# Shaping a minibinder against the phosphatase KdsC

KdsC, or 3-deoxy-D-manno-octulosonate 8-phosphate phosphatase, is an enzyme of Pseudomonadota that helps supply a sugar for lipopolysaccharide. The binding site joins its N-terminal segment to the helices and tail near its C-terminus.

Target sequence: MLRPNPHWTPSLLRRARNIQGLICDIDGVMTDGGIVYDSAGAETKRFHVRDGHAIKLAGRHGLKLAIITGRTSTVTARRAEELGFDYLEQRALRKIEAFERIVAESGIPASSWAMIGDDVVDAPVMNRCGLAVAPGDAGLEIARHADWQTPSESGRGVVADVIRLVLSARGKWSEILAGYGIAPGARR

Starting binder, a helical protein of 91 residues: SSDSVDVSGLSEEEKERLREIAKEMFANMIVYLDHGLREAARELLREVIEEYPEFRDYLPKLYRLQLRVYEENLGKGSDIVIDAFLREAFG

The predicted pose of the binder on its target:
Amino acid sequence: MLRPNPHWTPSLLRRARNIQGLICDIDGVMTDGGIVYDSAGAETKRFHVRDGHAIKLAGRHGLKLAIITGRTSTVTARRAEELGFDYLEQRALRKIEAFERIVAESGIPASSWAMIGDDVVDAPVMNRCGLAVAPGDAGLEIARHADWQTPSESGRGVVADVIRLVLSARGKWSEILAGYGIAPGARR
Amino acid sequence: SSDSVDVSGLSEEEKERLREIAKEMFANMIVYLDHGLREAARELLREVIEEYPEFRDYLPKLYRLQLRVYEENLGKGSDIVIDAFLREAFG
Repeated sequence: MLRPNPHWTPSLLRRARNIQGLICDIDGVMTDGGIVYDSAGAETKRFHVRDGHAIKLAGRHGLKLAIITGRTSTVTARRAEELGFDYLEQRALRKIEAFERIVAESGIPASSWAMIGDDVVDAPVMNRCGLAVAPGDAGLEIARHADWQTPSESGRGVVADVIRLVLSARGKWSEILAGYGIAPGARR
Repeated sequence: SSDSVDVSGLSEEEKERLREIAKEMFANMIVYLDHGLREAARELLREVIEEYPEFRDYLPKLYRLQLRVYEENLGKGSDIVIDAFLREAFG
């Protein structure tokens, strides 16, 4: 598994600097996209702990956090609650309508939202947002539609990659490192 | 005085343009330097000169000042570091 690589272009940093909120899909972004049923027919999901830590960090630094998913799942609702997501839109048959509700409710303009999408149904929101991101294993059509493709693959730290980019671009990285006792700066 | 940048030959409009260009350049440079990416920071200067060739005689000097200010202000928030640079370069 590759770690996030901060080979970020100046153009990408400019977009990321303006981001005040992050929209995540669940399946194929926070999960690997697998549909898993137990023996009783209940659907289960596997989330990555690095995304969980990053999401908590993002909230502490003032980013608004939203989920837009076309599916309905009590697992998703539980994950959203435990990580402190500000907005949760399930059964979003037209994701653009859910996005417009979030923009209206938050007061954050569309251009200050980042969207992480892995499939063509995400394109209408990606076209409207200020930063469109695709997971590292996203299909070619969506990858070419995104402003950035993460080093991490779906379900393996994609959201963490985006949060690191946004917080770094907003100048928070030195503060974050200092909070963990890590001196900022380059190795020689 | 030793590595100061003389902008007195620019109009007020040109100074303001250069100030905003340099401010954004430094914001990006800090991101690269915070992550140990000195080559990306050097490439940034080339890209900015290519985009704004009218300031090619100023930008390398501003870049060197930015490196010094960054190194003198390690561990401080980026707003503080950028403000220190802007005061020294532009008053």

All structures and binding effects here are computed, not measured, and may be mistaken.

At the start, the binder lays helix 1 across the target's Trp8, Leu13, Ser168 and Trp173, with polar links to Arg14, Arg17 and Ser174. Each variant is made from the best design so far, the incumbent, and compared with it. Mutations always refer to the binder.

## The flanks of helix 1

Leu44Phe enlarges a helix 2 residue that rests against the target's Pro10. The variant's engagement with the target likely fades, and the starting design stays. The ring still meets Pro10, and small contacts appear with the target's Ser174 and Pro184, so the contacts do not explain the decline.

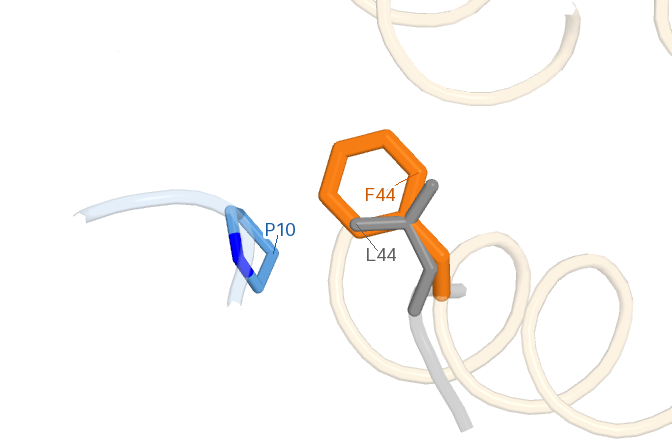
Leu44Phe beside the target's Pro10, with the old side chain gray, the new one orange and target residues blue. Dashes in these pictures mark polar contacts in a single prediction; the text follows the consensus of the predictions, so the two can differ.

Leu44Val shortens the same side chain at the target's Pro10. Per the model, this probably lowers affinity too. Valine loses steady contact with the target, although the binder picks up packing at Pro4 and Arg17. With both larger and smaller replacements rejected, leucine may simply fit its surroundings best.

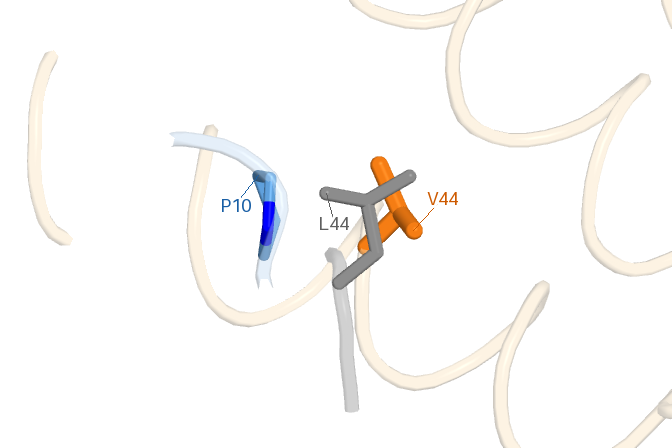
Leu44Val and the target's Pro10.

Gly36Pro+Arg38Leu alters the turn after helix 1, where Gly36 grazes the target's Ala186 and Arg38 has no stable partner. This pair is predicted to weaken binding greatly and is dropped. The binder no longer settles into a convincing position. Proline may be unable to adopt glycine's backbone angles, but the two effects cannot be separated.

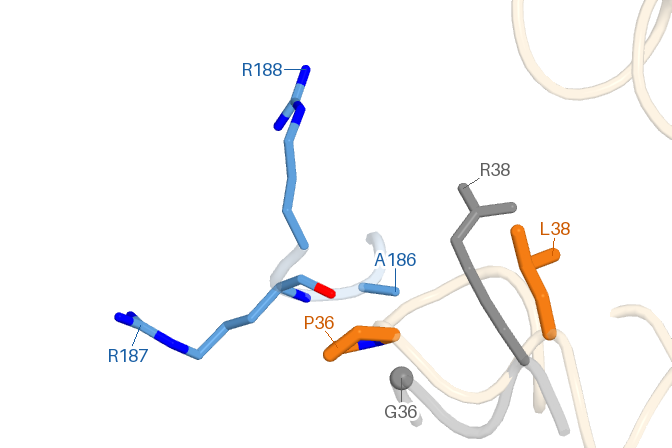
Gly36Pro+Arg38Leu overlaid on the incumbent's pose, near the target's Ala186, Arg187 and Arg188.

Ala27Arg+Lys76Arg changes a helix 1 alanine that just reaches the target's Arg17 and a loop lysine that brushes its Ser174. Once both mutations are made, the binder is expected to grip more tightly, and it becomes the incumbent. Arg27 lies against the target's Arg17, while Arg76 remains peripheral. The binder's Glu24 adds a salt bridge to Arg17, and its Gly75 backbone hydrogen-bonds to Ser174. Arginines can stack despite their like charges, and the nearby glutamate may ease the repulsion, though neither mutation can be credited alone.

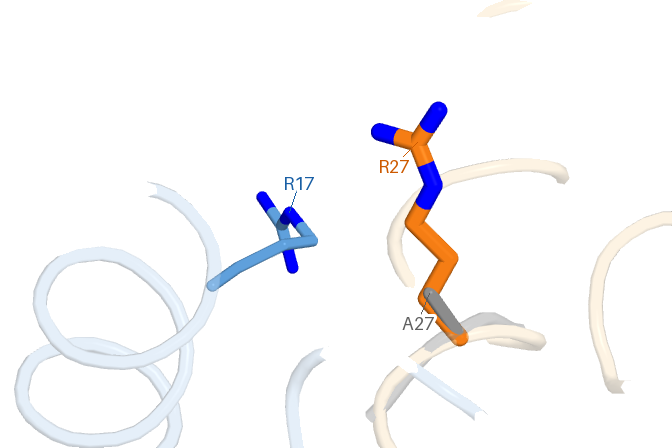
Ala27Arg next to the target's Arg17.

## Facing the target's N-terminal segment

His35Asn+Leu37Glu replaces a histidine that packs against the target's Trp8 and Trp173 and hydrogen-bonds to Arg164, Ser168 and Trp173, along with a loop leucine that now has no lasting contact. The predicted strength of binding shrinks, so the incumbent stands. Asn35 keeps the other partners but loses Trp173, and Glu37 only skims the target's Asn5. Losing the ring or adding a charge could be responsible.

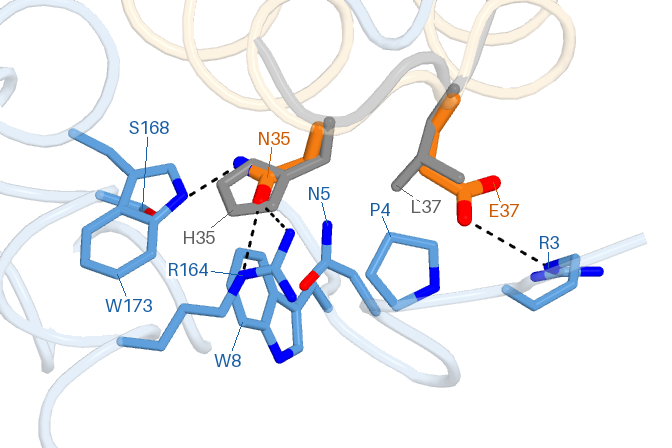
His35Asn+Leu37Glu among the target's Pro4, Asn5, Trp8, Arg164, Ser168 and Trp173.

Leu37Phe changes that unengaged leucine alone. The binder bearing it is predicted to stick better than the incumbent and takes its place. Phe37 nestles against the target's Arg3, Pro4, Asn5, Pro6 and Trp8, and the binder's Ala40 now meets Asn5. Aromatic rings pack well on proline and tryptophan, which plausibly lets phenylalanine cover a surface that leucine could not.

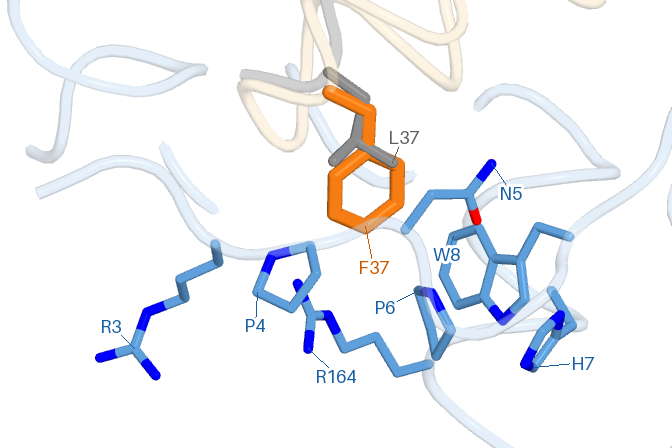
Leu37Phe with the target's segment from Arg3 to Trp8 and its Arg164.

Glu24Asp+Gly36Leu shortens the glutamate that bridges the target's Arg14 and Arg17, and enlarges the glycine lying close to its Leu2, Arg3 and Gly185. Engagement likely fades sharply, and the variant is discarded. No reliable bound arrangement emerges. Aspartate may fall short of the arginines, or leucine may crowd the turn. Both replacements of Gly36 accompany this kind of collapse, which is suggestive but not conclusive.

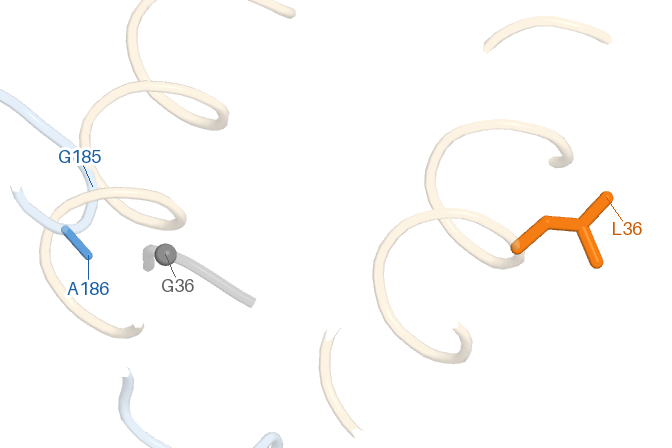
Gly36Leu, superimposed on the incumbent's pose, beside the target's Gly185 and Ala186.

Ala40Asn+Glu47Asp changes two helix 2 residues, one packed on the target's Asn5 and one glancing off its Pro10. According to the model, the pair probably leaves affinity about the same, and it is not kept. Asn40 adds a hydrogen bond to Asn5, Asp47 falls out of reach, and the binder's Tyr32 stops packing on Trp8. These changes may cancel, or an exposed hydrogen bond may offer little over one to water.

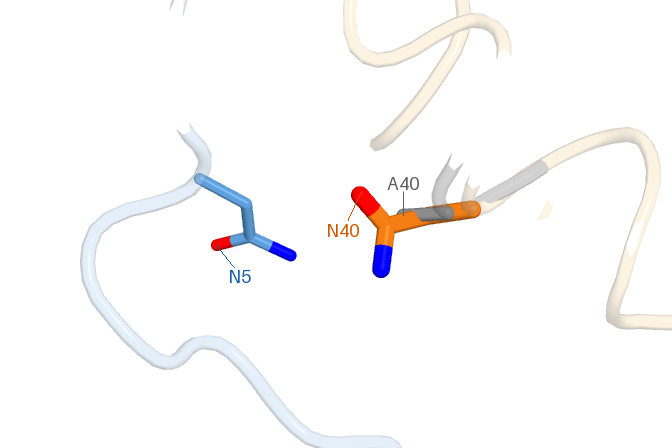
Ala40Asn at the target's Asn5.

## The end of helix 1 and the supporting scaffold

Asp34Val removes a charge from a helix 1 position that packs on the target's Ser174 and Pro184 and shares a backbone hydrogen bond with Gly185. Binding is predicted to be essentially unchanged, so the incumbent remains. Val34 keeps those contacts and reaches the target's Trp173, while the binder's Ser78 gains a hydrogen bond to the Gly171 backbone. The carboxylate appears dispensable.

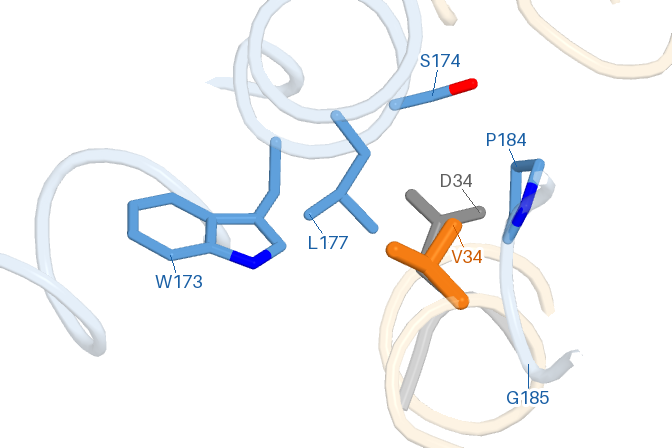
Asp34Val among the target's Trp173, Ser174, Leu177, Pro184 and Gly185.

Arg38Tyr replaces a helix 2 arginine that lightly touches the target's Leu2. With it, the binder is expected to grip about as tightly as the incumbent, which stays. Tyr38 merely brushes the target's Gly185, apparently trading one marginal contact for another.

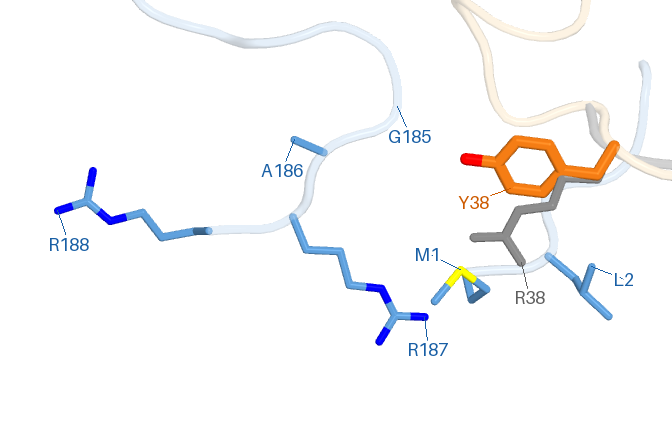
Arg38Tyr near the target's Met1, Leu2 and the tail from Gly185 to Arg188.

Asp34Glu+Gly77Met lengthens the aspartate beside the target's Ser174, Pro184 and Gly185, and adds a side chain to a loop glycine that skirts Gly171 and Glu175. Computed binding strength falls, and the pair is set aside. Glu34 reaches the target's Trp173 and hydrogen-bonds to Ser174 but gives up Pro184 and Gly185. Met77 makes little contact, and the binder's Ser78 releases Gly171. These losses may outweigh a new salt bridge from the binder's Glu51 to the target's Arg14.

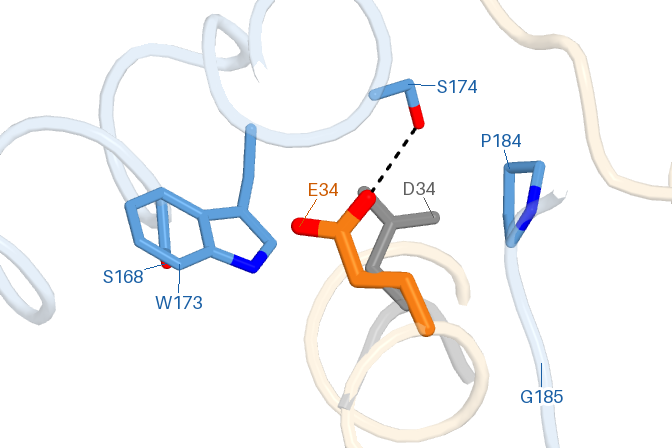
Asp34Glu with the target's Ser168, Trp173, Ser174, Pro184 and Gly185.

Tyr32Arg+Asp34Glu couples the same lengthening with replacement of a tyrosine that packs on the target's Trp8 and Leu13 and hydrogen-bonds to the Trp8 backbone. This binder is predicted to stick far worse than the incumbent and is rejected. Its placement on the target becomes uncertain. Since Glu34 allowed docking in the previous variant, suspicion falls on putting a charge where the aromatic ring covered nonpolar surface.

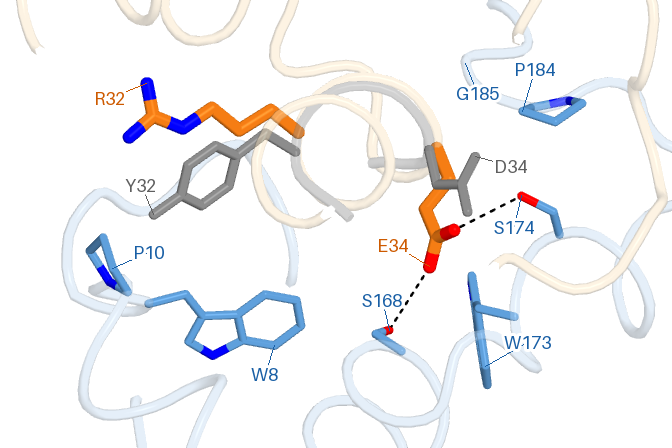
Tyr32Arg+Asp34Glu by the target's Trp8, Pro10, Trp173, Ser174 and Pro184.

His35Gly removes the side chain that links the target's Trp8, Arg164, Ser168 and Trp173. Engagement likely drops steeply, leaving the incumbent in place. Gly35 holds nothing, the binder's Tyr32 and Phe37 lose their packing on Trp8, and its Ala40 leaves Asn5. Histidine seems to support its neighbours as well as supplying both a ring and hydrogen bonds. Glycine may also loosen the helix.

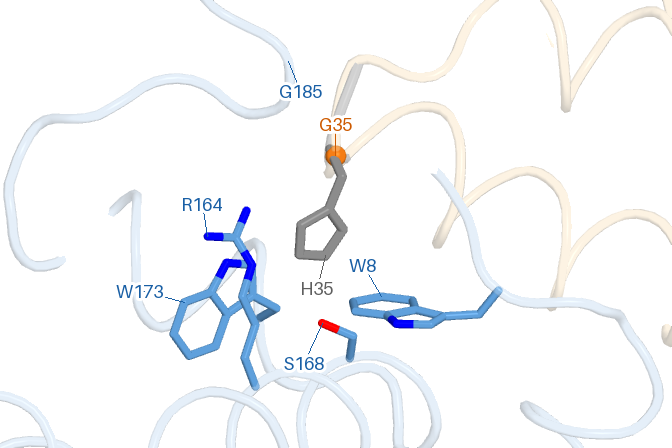
His35Gly amid the target's Trp8, Arg164, Ser168, Trp173 and Gly185.

Gln66Met changes a helix 3 residue that sits apart from the target. The model suggests that affinity is probably unaltered, and the mutation is not retained. Methionine makes no steady contact either, consistent with a position outside the interface.

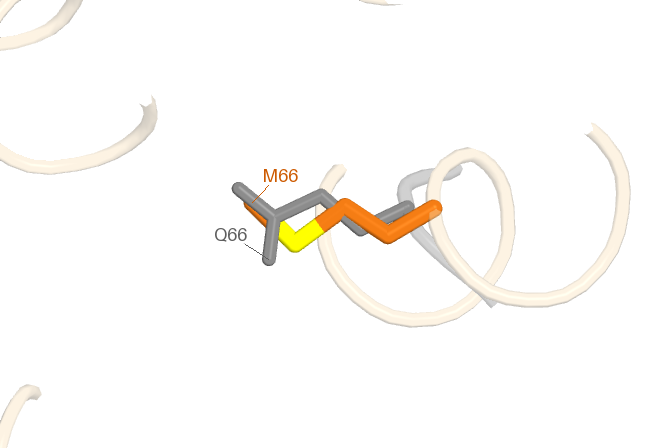
Gln66Met, with no target residue close enough to be drawn.

## Along helix 1 and into helix 2

Arg27Ala+Phe37Leu restores two starting residues, replacing the arginine on the target's Arg17 and the ring on its N-terminal segment. The pair is predicted to weaken binding severely, so Arg27 and Phe37 stay. Ala27 scarcely reaches Arg17, Leu37 holds only Pro4, and the binder's Tyr32, His35 and Ala40 each lose some packing. This fits the benefit seen for Phe37 alone, while the share due to Arg27 remains unresolved.

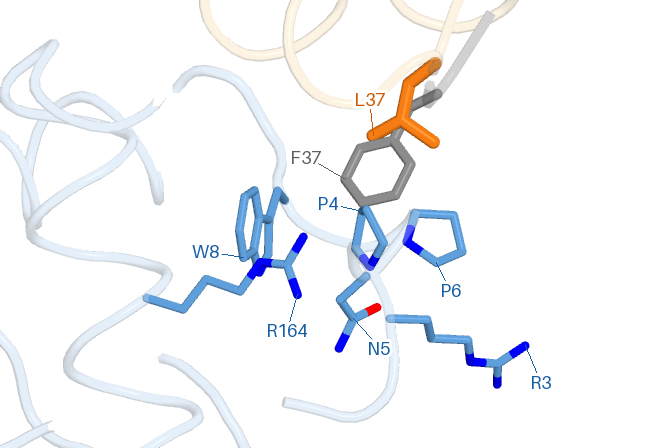
Phe37Leu against the target's Arg3, Pro4, Asn5, Pro6, Trp8 and Arg164.

Asp34Val+Arg38Tyr combines two mutations already tried singly, at the aspartate against the target's Ser174, Pro184 and Gly185 and the arginine near its Leu2. With both made, the binder is expected to grip more tightly, and it becomes the incumbent. Val34 packs on the target's Trp173, Ser174 and Pro184 but gives up the backbone bond to Gly185, whose backbone now hydrogen-bonds to Tyr38. As neither mutation helped alone, they appear to cooperate, perhaps by letting the target's tail settle within reach of the tyrosine.

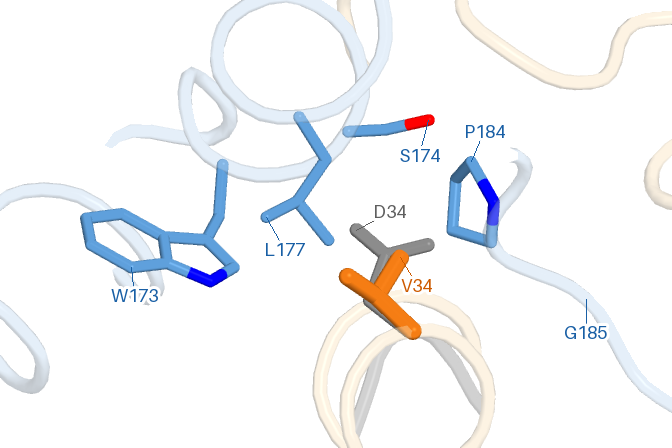
Asp34Val facing the target's Trp173, Ser174, Leu177, Pro184 and Gly185.

Tyr38Gln+Ala40Pro replaces the tyrosine bonded to the target's Gly185 and the alanine resting on its Asn5. The modelled strength of binding shrinks, and the incumbent is kept. Pro40 still packs on Asn5, but Gln38 finds no steady partner. The lost hydrogen bond is a plausible cause, although proline could also disturb helix 2.

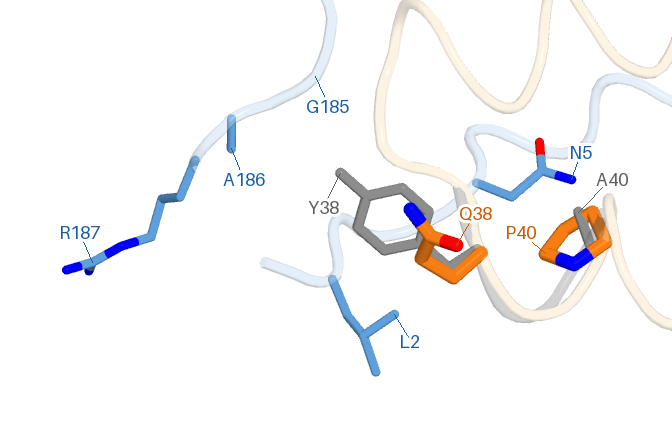
Tyr38Gln+Ala40Pro near the target's Leu2, Asn5, Gly185, Ala186 and Arg187.

## What this surface asks of a binder

The best design carries Ala27Arg+Asp34Val+Leu37Phe+Arg38Tyr+Lys76Arg. It is predicted to bind far better than the starting design, through a confidently modelled interface.

Final sequence: SSDSVDVSGLSEEEKERLREIAKEMFRNMIVYLVHGFYEAARELLREVIEEYPEFRDYLPKLYRLQLRVYEENLGRGSDIVIDAFLREAFG

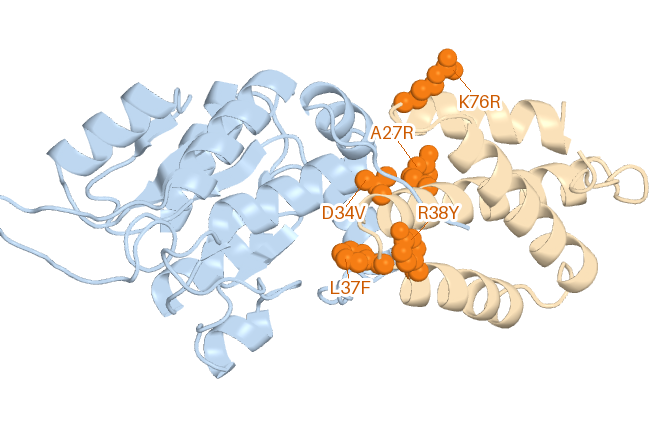
The final complex, with the target pale blue, the binder pale orange and side chains that differ from the start shown as orange spheres.

The predictions favor rings around the target's Trp8. The binder's His35 combines packing on Trp8 and Trp173 with hydrogen bonds to Arg164 and Ser168, and Phe37 covers the proline-rich N-terminal segment. These two have the clearest individual support. Alongside them, the binder's Tyr32 and the small, nonpolar Val31 cover the target's Trp8 and Leu13.

At one edge, the predictions favor a long acidic side chain at binder position 24, facing the target's Arg14 and Arg17, and arginine at 27, a preference seen only in combinations. At the other, they favor compact, nonpolar Val34 together with hydrogen-bonding Tyr38, while the binder's Gly75 and Ser78 hold the target's Ser174 and Gly171.

They disfavor stripping the ring from binder position 35 or exchanging Leu44 for phenylalanine or valine. Paired mutations also caution against replacing Gly36, putting arginine at 32 or lengthening 34 to glutamate. Extra contacts alone do not ensure a predicted gain, and mutations that look neutral separately can be worth testing together when they face the same part of the target.